Biochemist: The target is bacterial peptide deformylase, which removes the formyl group from newly made proteins, and the design is a 66-residue minibinder.

Target sequence: MAILPILQFPDPRLKEKSAPVTGVTAGVSAFIDDLLETMRAFPGCVGIAAPQIGNQSRIVAVDVSVHRRGGQEENHGLLVLVNPEILAMGGKQLVREGCMSVPDYTANVQRAQWVLVDALSREGKQVILEAIGFEAVAIQHEVDHLDGYLFLDRVSSIKTDLFRRKRYR

Starting binder: RSSEEEREDLVEQLFQLIQLLDYYIAEGSSDKLIEETTEKMKKVIKKLDEILPPDDDDDDGVDYYL

The two are predicted to dock like this:
């Protein structure tokens, strides 16, 4: 298991579309272990996508339960989603987003309030789940990474909704 | 011109460069064009850092990363 380097905007690999995997093989499972170890190495990290660590596969991890912003809402704890597809979504919420790959900025981003997701679990079984609130935001953010989108691409008003990130120390 | 006008110009330049990068990647453009675009983006980001000090994010609870 290893903590892998996080790719930083404007690295063009962050703008590339990730490819589906054929299944949760031993190699995919070993990568998922690295993805999770990398996510856990950064305090406050509630989600990560494979392309952020140089793997152009459609694999994401989300765990909003570890932060009070999401842990007070209904959530699924640690989610590993392989080949995720958002089947349906609805509602609106405005959330200030930050990302390990865009360390210098945050932005107000409009997201769906709920999502219905089809994916493979880390055990390779099909799952269909509904996420709401902050967990739904996290899933939308990570799935965007798989399609080469950063939260910067979702900013409603670039004049008023983009902020310089404060350094927490 | 004011530093707010300069900030808005630089943010607009950055977003235009993001769109250009997306276009080049979608067209399968050369590594040279992609690299030139990302280098321009880095220069705009550096200028933004010089005029936007990092304390604009007050205590708004954004100590998480999605």
């Amino acid at each position: 298991m290893a903590i892998l380097p996080i790719l930083q905007f404007p690295d063009p690999r962050l703008k590339e579309k990730s490819a589906p995997v054929t299944g949760v093989t031993a190699g995919v499972s070993a990568f998922i272990d690295d993805l999770l170890e990398t996510m856990r190495a950064f305090p406050g990290c509630v989600g990560i996508a494979a392309p952020q660590i140089g793997n152009q596969s459609r694999i994401v991890a989300v765990d909003v339960s570890v932060h009070r912003r999401g842990g007070q809402e209904e959530n699924h704890g640690l989610l590993v989603l392989v080949n995720p597809e958002i089947l349906a979504m609805g509602g609106k919420q405005l959330v200030r987003e930050g990302c390990m790959s865009v360390p210098d900025y945050t932005a107000n981003v409009q997201r769906a309030q709920w999502v219905l997701v089809d994916a493979l679990s880390r055990e390779g079984k099909q799952v269909i789940l509904e996420a709401i609130g902050f967990e739904a935001v996290a899933i939308q953010h990570e799935v965007d990474h798989l399609d080469g989108y950063l939260f910067l691409d979702r900013v409603s008003s670039i004049k008023t909704d983009l902020f310089r990130r404060k350094r927490y120390r | 011109r004011s530093s707010e006008e300069e900030r808005e110009d630089l943010v607009e330049q950055l977003f235009q460069l993001i769109q250009l990068l997306d276009y080049y990647i979608a067209e399968g453009s050369s590594d040279k064009l992609i690299e030139e675009t990302t280098e321009k983006m880095k220069k705009v980001i550096k200028k933004l850092d010089e005029i936007l000090p990092p304390d604009d994010d007050d205590d708004d609870g954004v100590d998480y990363y999605l």

Where does it sit?

Structural biologist: Its two helices cover the target's Phe9, Pro10, Pro12, Leu152 and Ile158, while its tail reaches a pocket around the target's Cys99, Phe134 and His141. All structures and binding changes here are computed, not measured. Each variant is compared with the parent, the best design so far.

Biochemist: What do R7H and F15R do to target engagement?

Structural biologist: Probably weaken it greatly. In the first helix, His7 loses the arginine's faint contact with target Lys159. Arg15 still meets target Ile158 and hydrogen-bonds to the backbone of Val155, but a charged group may suit this greasy patch less than phenylalanine does.

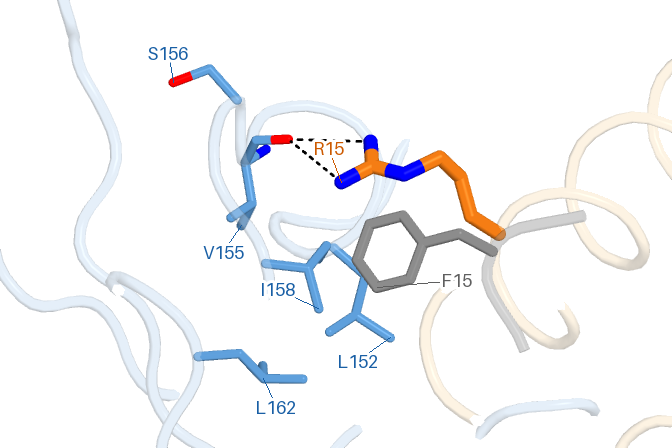
F15R near target Val155 and Ile158, with the old side chain gray, the new one orange and target residues blue. Each close-up shows one of several predicted models, with close polar atoms joined by dashes; the discussion ignores those that don't recur across predictions.

Biochemist: How do you rate I18V with L48F?

Structural biologist: Very harmful, most likely. The parent's Ile18 rests on target Phe9 and Leu152, and its Leu48 grazes target Tyr105 and Arg164. The variant has no reliable pose, so lost packing at 18 or crowding at 48 is only a guess.

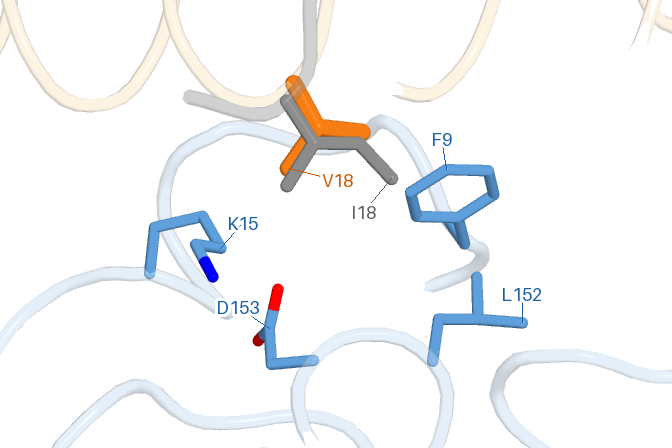
I18V beside target Phe9 and Leu152.

Biochemist: Could T38V and P53V weaken the interaction?

Structural biologist: Unlikely; they should strengthen it, and this becomes the parent. In the second helix, Thr38 touched target Pro12, while Val38 also reaches Pro10. Trading a hydroxyl for a methyl plausibly suits those nonpolar rings. In the loop, Val53 gives up a glancing contact with target Arg164. Neither substitution can be credited alone.

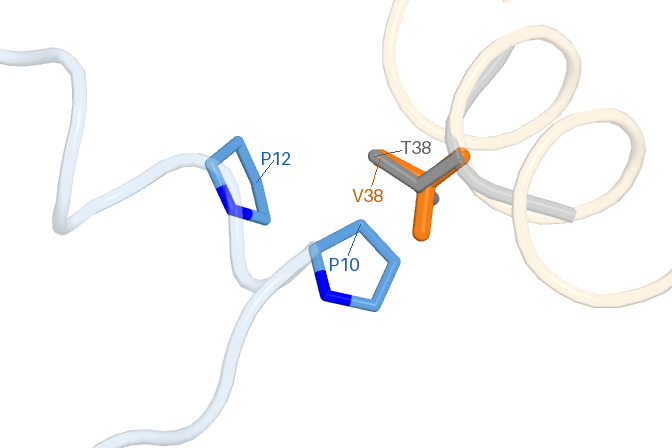
T38V beside target Pro10 and Pro12.

Biochemist: What do you predict for F15M with L48F?

Structural biologist: Much weaker engagement. Binder Phe48 now leans on target Tyr105 and Leu162, but Met15 only brushes target Leu152 and Ile158, where the ring sat firmly. Both variants containing L48F fare badly, which casts suspicion on it despite its added contacts.

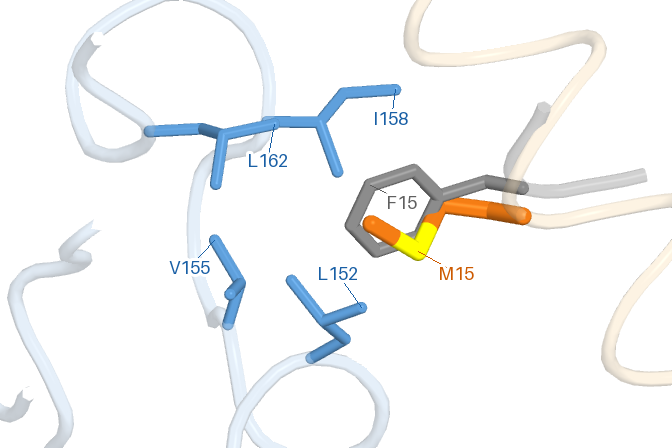
F15M near target Leu152 and Ile158.

Biochemist: Your rating for I45R and Y64L?

Structural biologist: Probably severely harmful, with no dependable pose. Binder Ile45 covers target Phe9 and Pro10, an awkward place for a charge. In the tail, Tyr64 lies against target His67 and Phe134 and hydrogen-bonds to the Arg96 backbone, which a leucine side chain cannot do.

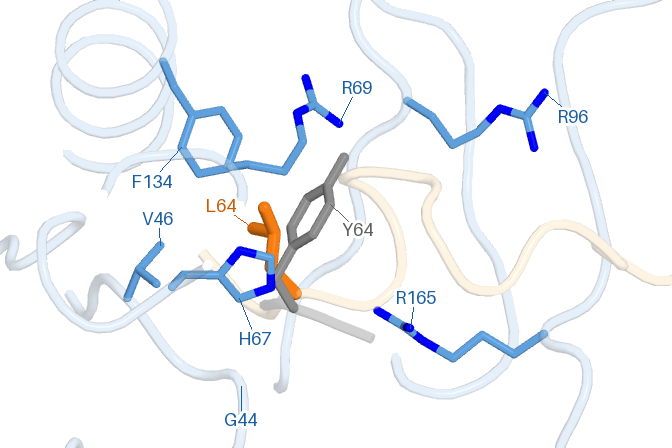
Y64L among target His67, Arg96 and Phe134.

Biochemist: Might I45T and Y65A loosen the complex?

Structural biologist: Yes, they likely do. Binder Thr45 merely skims target Phe9 and Tyr105, losing Pro10. Ala65 keeps the backbone hydrogen bonds to target Gly44 and Val46 and touches Cys99 and Tyr168, but loses Met100 and Arg165. Both smaller side chains presumably bury less surface.

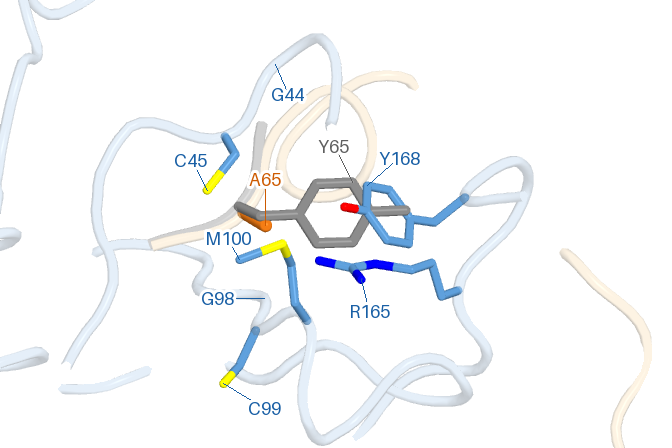
Y65A near target Gly44, Cys99 and Met100.

Biochemist: What follows from D49V with D56G?

Structural biologist: Probably no real change, so the parent stays. Binder Asp49 sat near the like charge of target Asp104. Val49 packs against Asp104 and Tyr105 and keeps a backbone hydrogen bond to target Arg164. Gly56 just grazes target Arg96, where the aspartate had no stable partner. The contacts don't explain why nothing is gained.

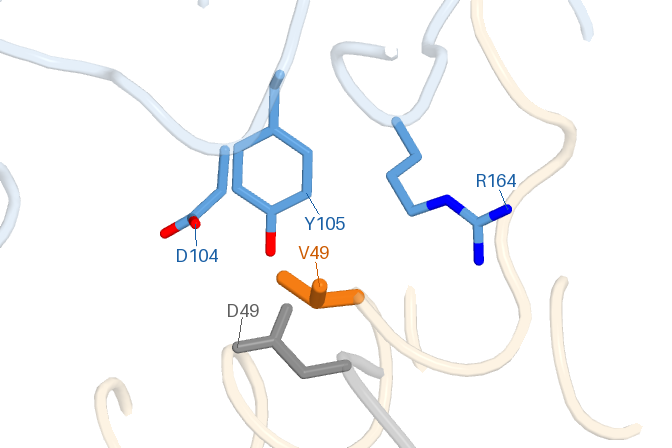
D49V beside target Asp104, Tyr105 and Arg164.

Biochemist: How would you judge L14K and Y64R?

Structural biologist: Very damaging, most likely, and the binder cannot be placed with confidence. The parent's Leu14 touches target Phe9, and its Tyr64 meets the rings of target His67 and Phe134. Positive charges may fit poorly in either place.

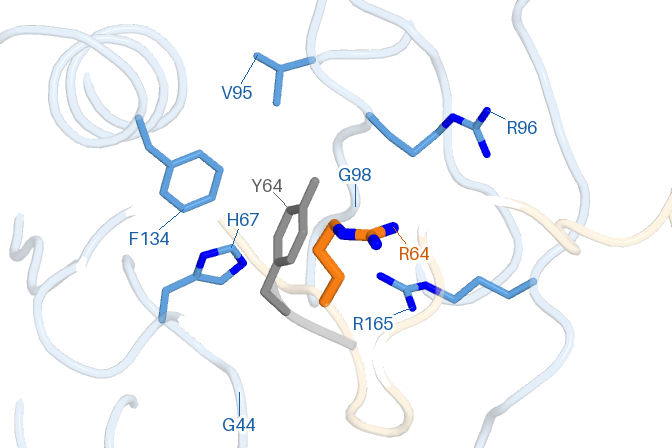
Y64R among target His67, Arg96 and Phe134.

Biochemist: Could F15M with V38M cost anything?

Structural biologist: Yes, binding is predicted to fall sharply. The binder loses its ring against target Leu152 and Ile158, and methionine may be too long for the spot Val38 fills beside target Pro10 and Pro12. Without a trustworthy pose, that is conjecture.

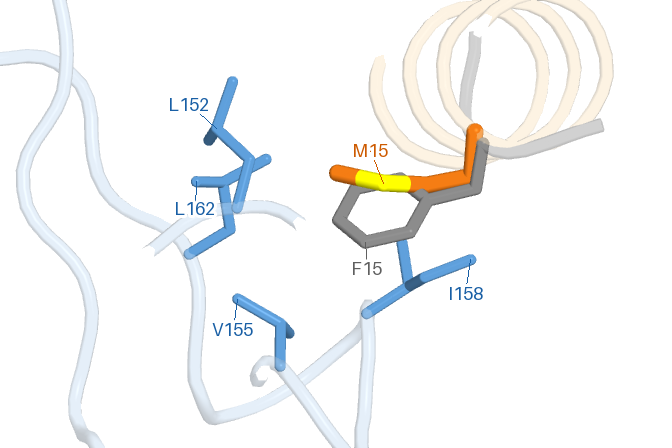
F15M near target Leu152, Val155 and Ile158.

Biochemist: And the consequence of L14R and D63S?

Structural biologist: Probably far weaker engagement, with no settled pose. A charge again replaces binder Leu14 next to target Phe9, and serine may not reproduce the hydrogen bond from binder Asp63 to target His67.

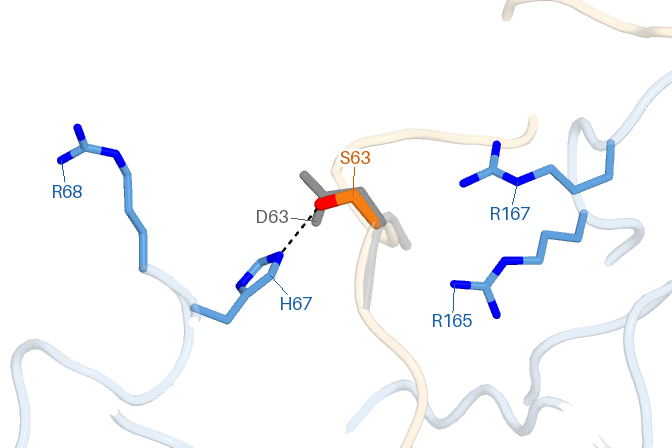
D63S near target His67 and Arg68.

Biochemist: Rate L21N together with D63W.

Structural biologist: Strongly harmful, most likely. In the parent's first helix, Leu21 lies against target Pro12 and Lys15, and asparagine is shorter and polar. Tryptophan replaces the binder carboxylate that bonds to target His67 with a bulky ring. The pose is too uncertain to say which matters.

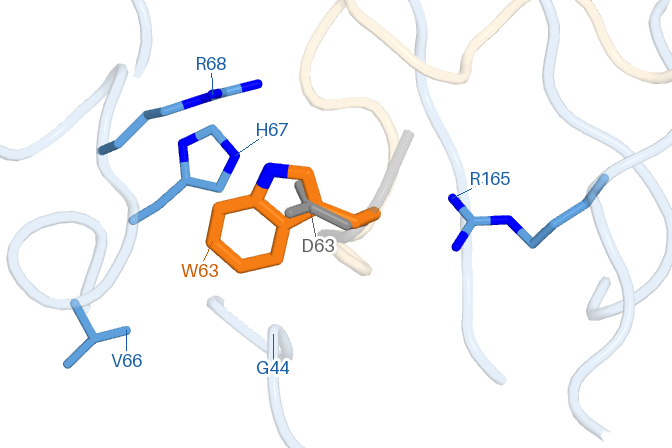
D63W near target His67 and Arg68.

Biochemist: Would I18L and D60E weaken the interaction?

Structural biologist: Unlikely; it should stay similar, and the parent is kept. Binder Leu18 retains target Leu152 and trades Phe9 for Lys15, so a nonpolar side chain of equal size seems acceptable. Neither acid at binder position 60 makes a lasting contact.

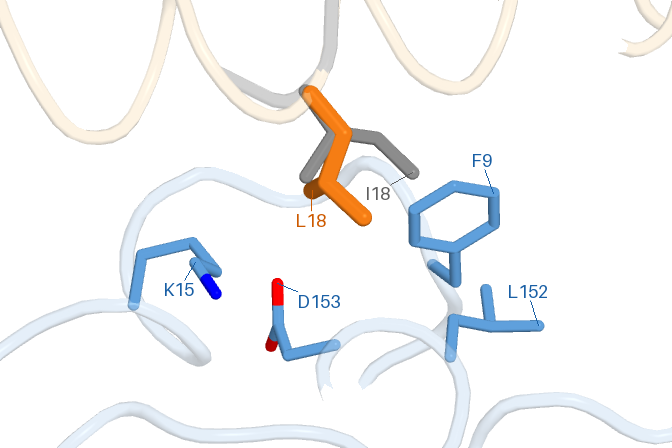
I18L among target Phe9, Lys15 and Leu152.

Biochemist: What do you expect from F15E with Y64T?

Structural biologist: A large drop in predicted binding. Binder Glu15 keeps target Ile158 but loses Leu152. Thr64 hydrogen-bonds to target His67, yet reaches neither Phe134 nor the Arg96 backbone, and binder Val62 slips off target Arg96 and Thr106. Small or charged groups seem poor stand-ins for these rings.

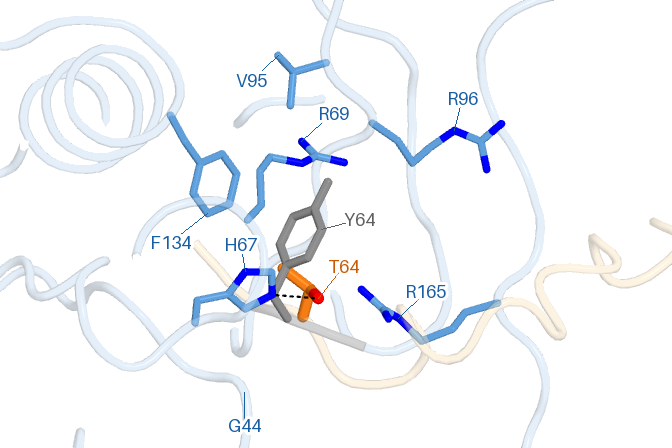
Y64T among target His67, Arg96 and Phe134.

Biochemist: How do I25A and Y65Q rate?

Structural biologist: Very harmful, probably, with no credible pose. Alanine would shorten binder Ile25's reach to target Lys15, and glutamine removes the binder ring lying against target Cys99, Met100 and Arg165. The earlier variant with Ala65 lost less, but its other substitution differed, so the two replacements cannot be ranked.

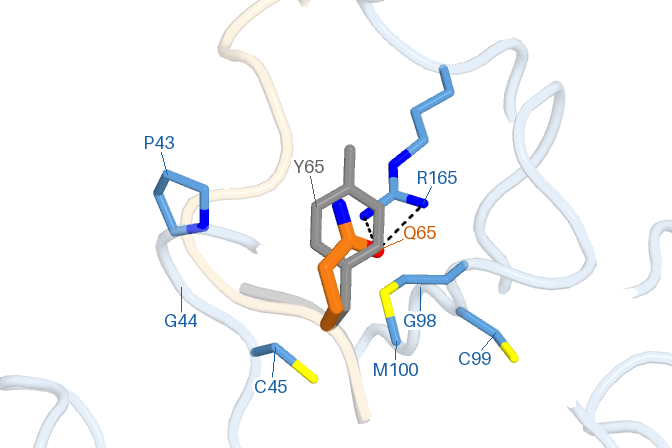
Y65Q near target Cys99, Met100 and Arg165.

Biochemist: Could D22F and D59N hurt?

Structural biologist: Yes, likely a great deal, and the pose is unresolved. Binder Asp22 lies near the like charge of target Asp153, but forms a salt bridge with target Lys15 that phenylalanine cannot make. Binder Asp59 hardly touches target Lys166, so I suspect the lost bridge more.

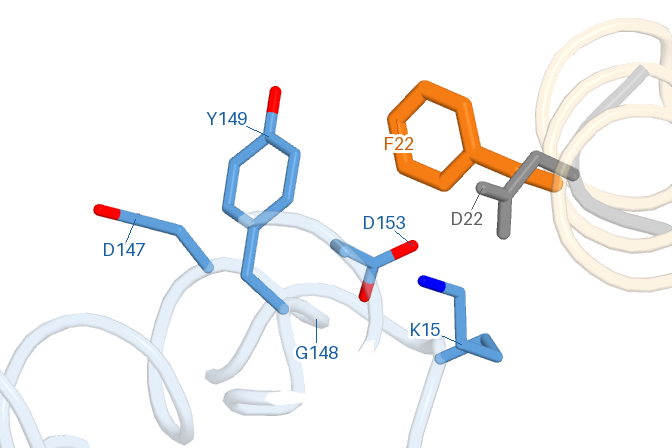
D22F between target Lys15 and Asp153.

Biochemist: Predict the effect of F15M with I45F.

Structural biologist: Probably little change, so the parent stands. Binder Met15 again only brushes target Leu152 and Ile158. Phe45 keeps target Phe9 and Pro10 and adds Tyr105, through packing and a backbone hydrogen bond. A gain may offset a loss, or Met15 may be tolerable and its earlier partners were the problem.

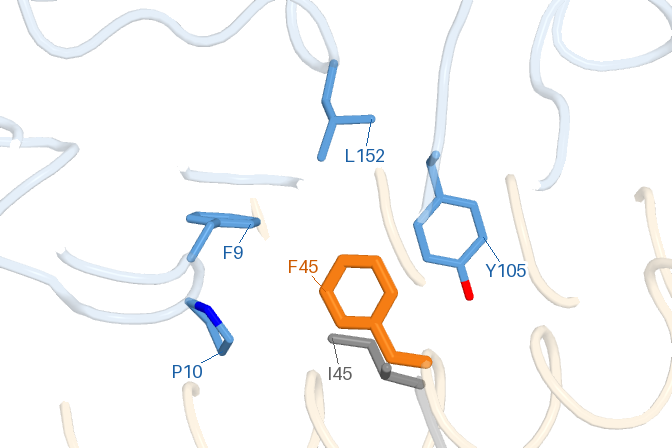
I45F among target Phe9, Pro10 and Tyr105.

Biochemist: Your verdict on E8D and F15Y?

Structural biologist: Beneficial, most likely, and this is the new parent. Binder Asp8 touches target Lys159 as the glutamate did. Tyr15 preserves the ring's packing on target Leu152 and Ile158 and adds a hydrogen bond to the Leu152 backbone, a plausible source of the gain.

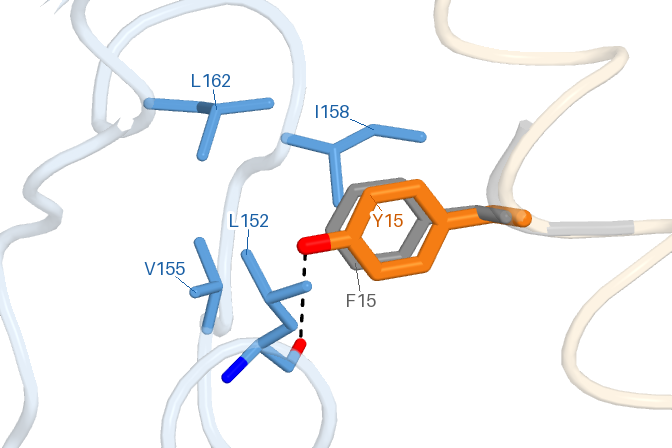
F15Y beside target Leu152 and Ile158.

Biochemist: Could I45M and D49I weaken it?

Structural biologist: Unlikely; they should strengthen it, and both carry forward. Binder Met45 keeps target Phe9 and Pro10 and adds packing and a backbone hydrogen bond with Tyr105. Ile49 gives up a salt bridge to target Arg164 but escapes the like charge of Asp104, and packs against both and Tyr105. Binder Leu48 and Leu52 also gain contacts. Since the Phe45 and Val49 variants made similar contacts without improving, the exact shapes or the combination may matter.

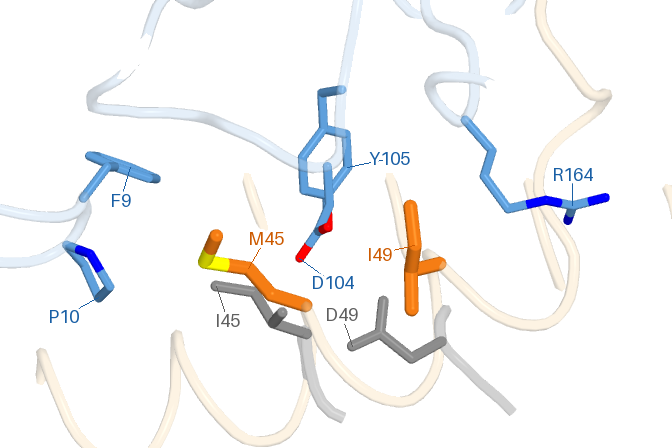
I45M and D49I near target Phe9, Pro10, Asp104, Tyr105 and Arg164.

Biochemist: What do D8E and A26K do to engagement?

Structural biologist: Probably about nothing, and the parent remains. Either acid at binder position 8 touches target Lys159, and position 26 has no steady contact before or after. That reversal suggests F15Y drove the earlier gain, although A26K keeps it from being a clean comparison.

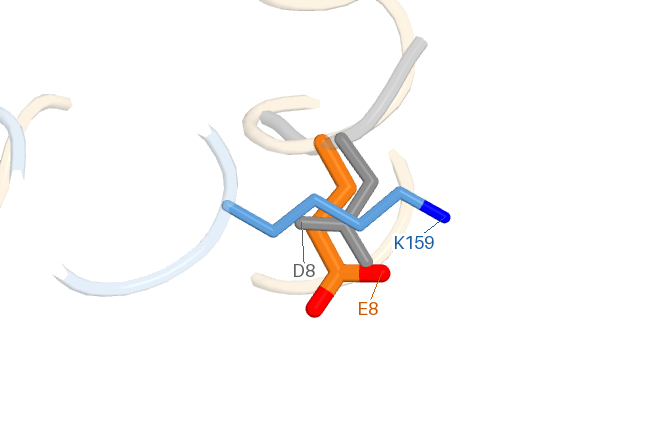
D8E beside target Lys159.

Biochemist: Which design is best overall?

Structural biologist: The one carrying E8D, F15Y, T38V, I45M, D49I and P53V. It is predicted to bind far better than the start, with a confidently modelled interface.

Final binder: RSSEEERDDLVEQLYQLIQLLDYYIAEGSSDKLIEETVEKMKKVMKKLIEILVPDDDDDDGVDYYL

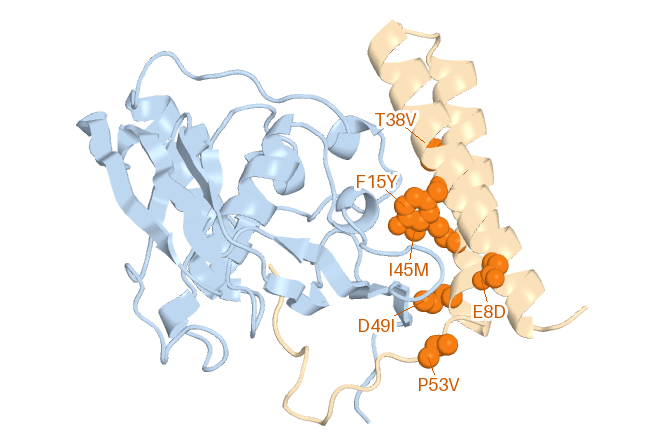
The final complex, with the target pale blue, the binder pale orange and side chains that differ from the start as orange spheres.

Biochemist: So what does this target want from a binder?

Structural biologist: The predictions favor nonpolar cover for the target's Phe9, Pro10, Pro12 and Tyr105, supplied by binder Leu14, isoleucine or leucine at 18, Val38, Met45 and Ile49. At binder position 15 they favor tyrosine, which packs against target Leu152 and Ile158 and bonds to the backbone. They also favor keeping binder Asp22 opposite target Lys15, Asp63 by target His67, and the tail's Tyr64 and Tyr65. Binder Leu66 fills the pocket by target Phe134 and His141, though it is never varied.

They argue against charges at binder positions 14, 15 and 45, phenylalanine at 48, and replacing either tail tyrosine. Because the substitutions come in pairs, each of those preferences is an inference.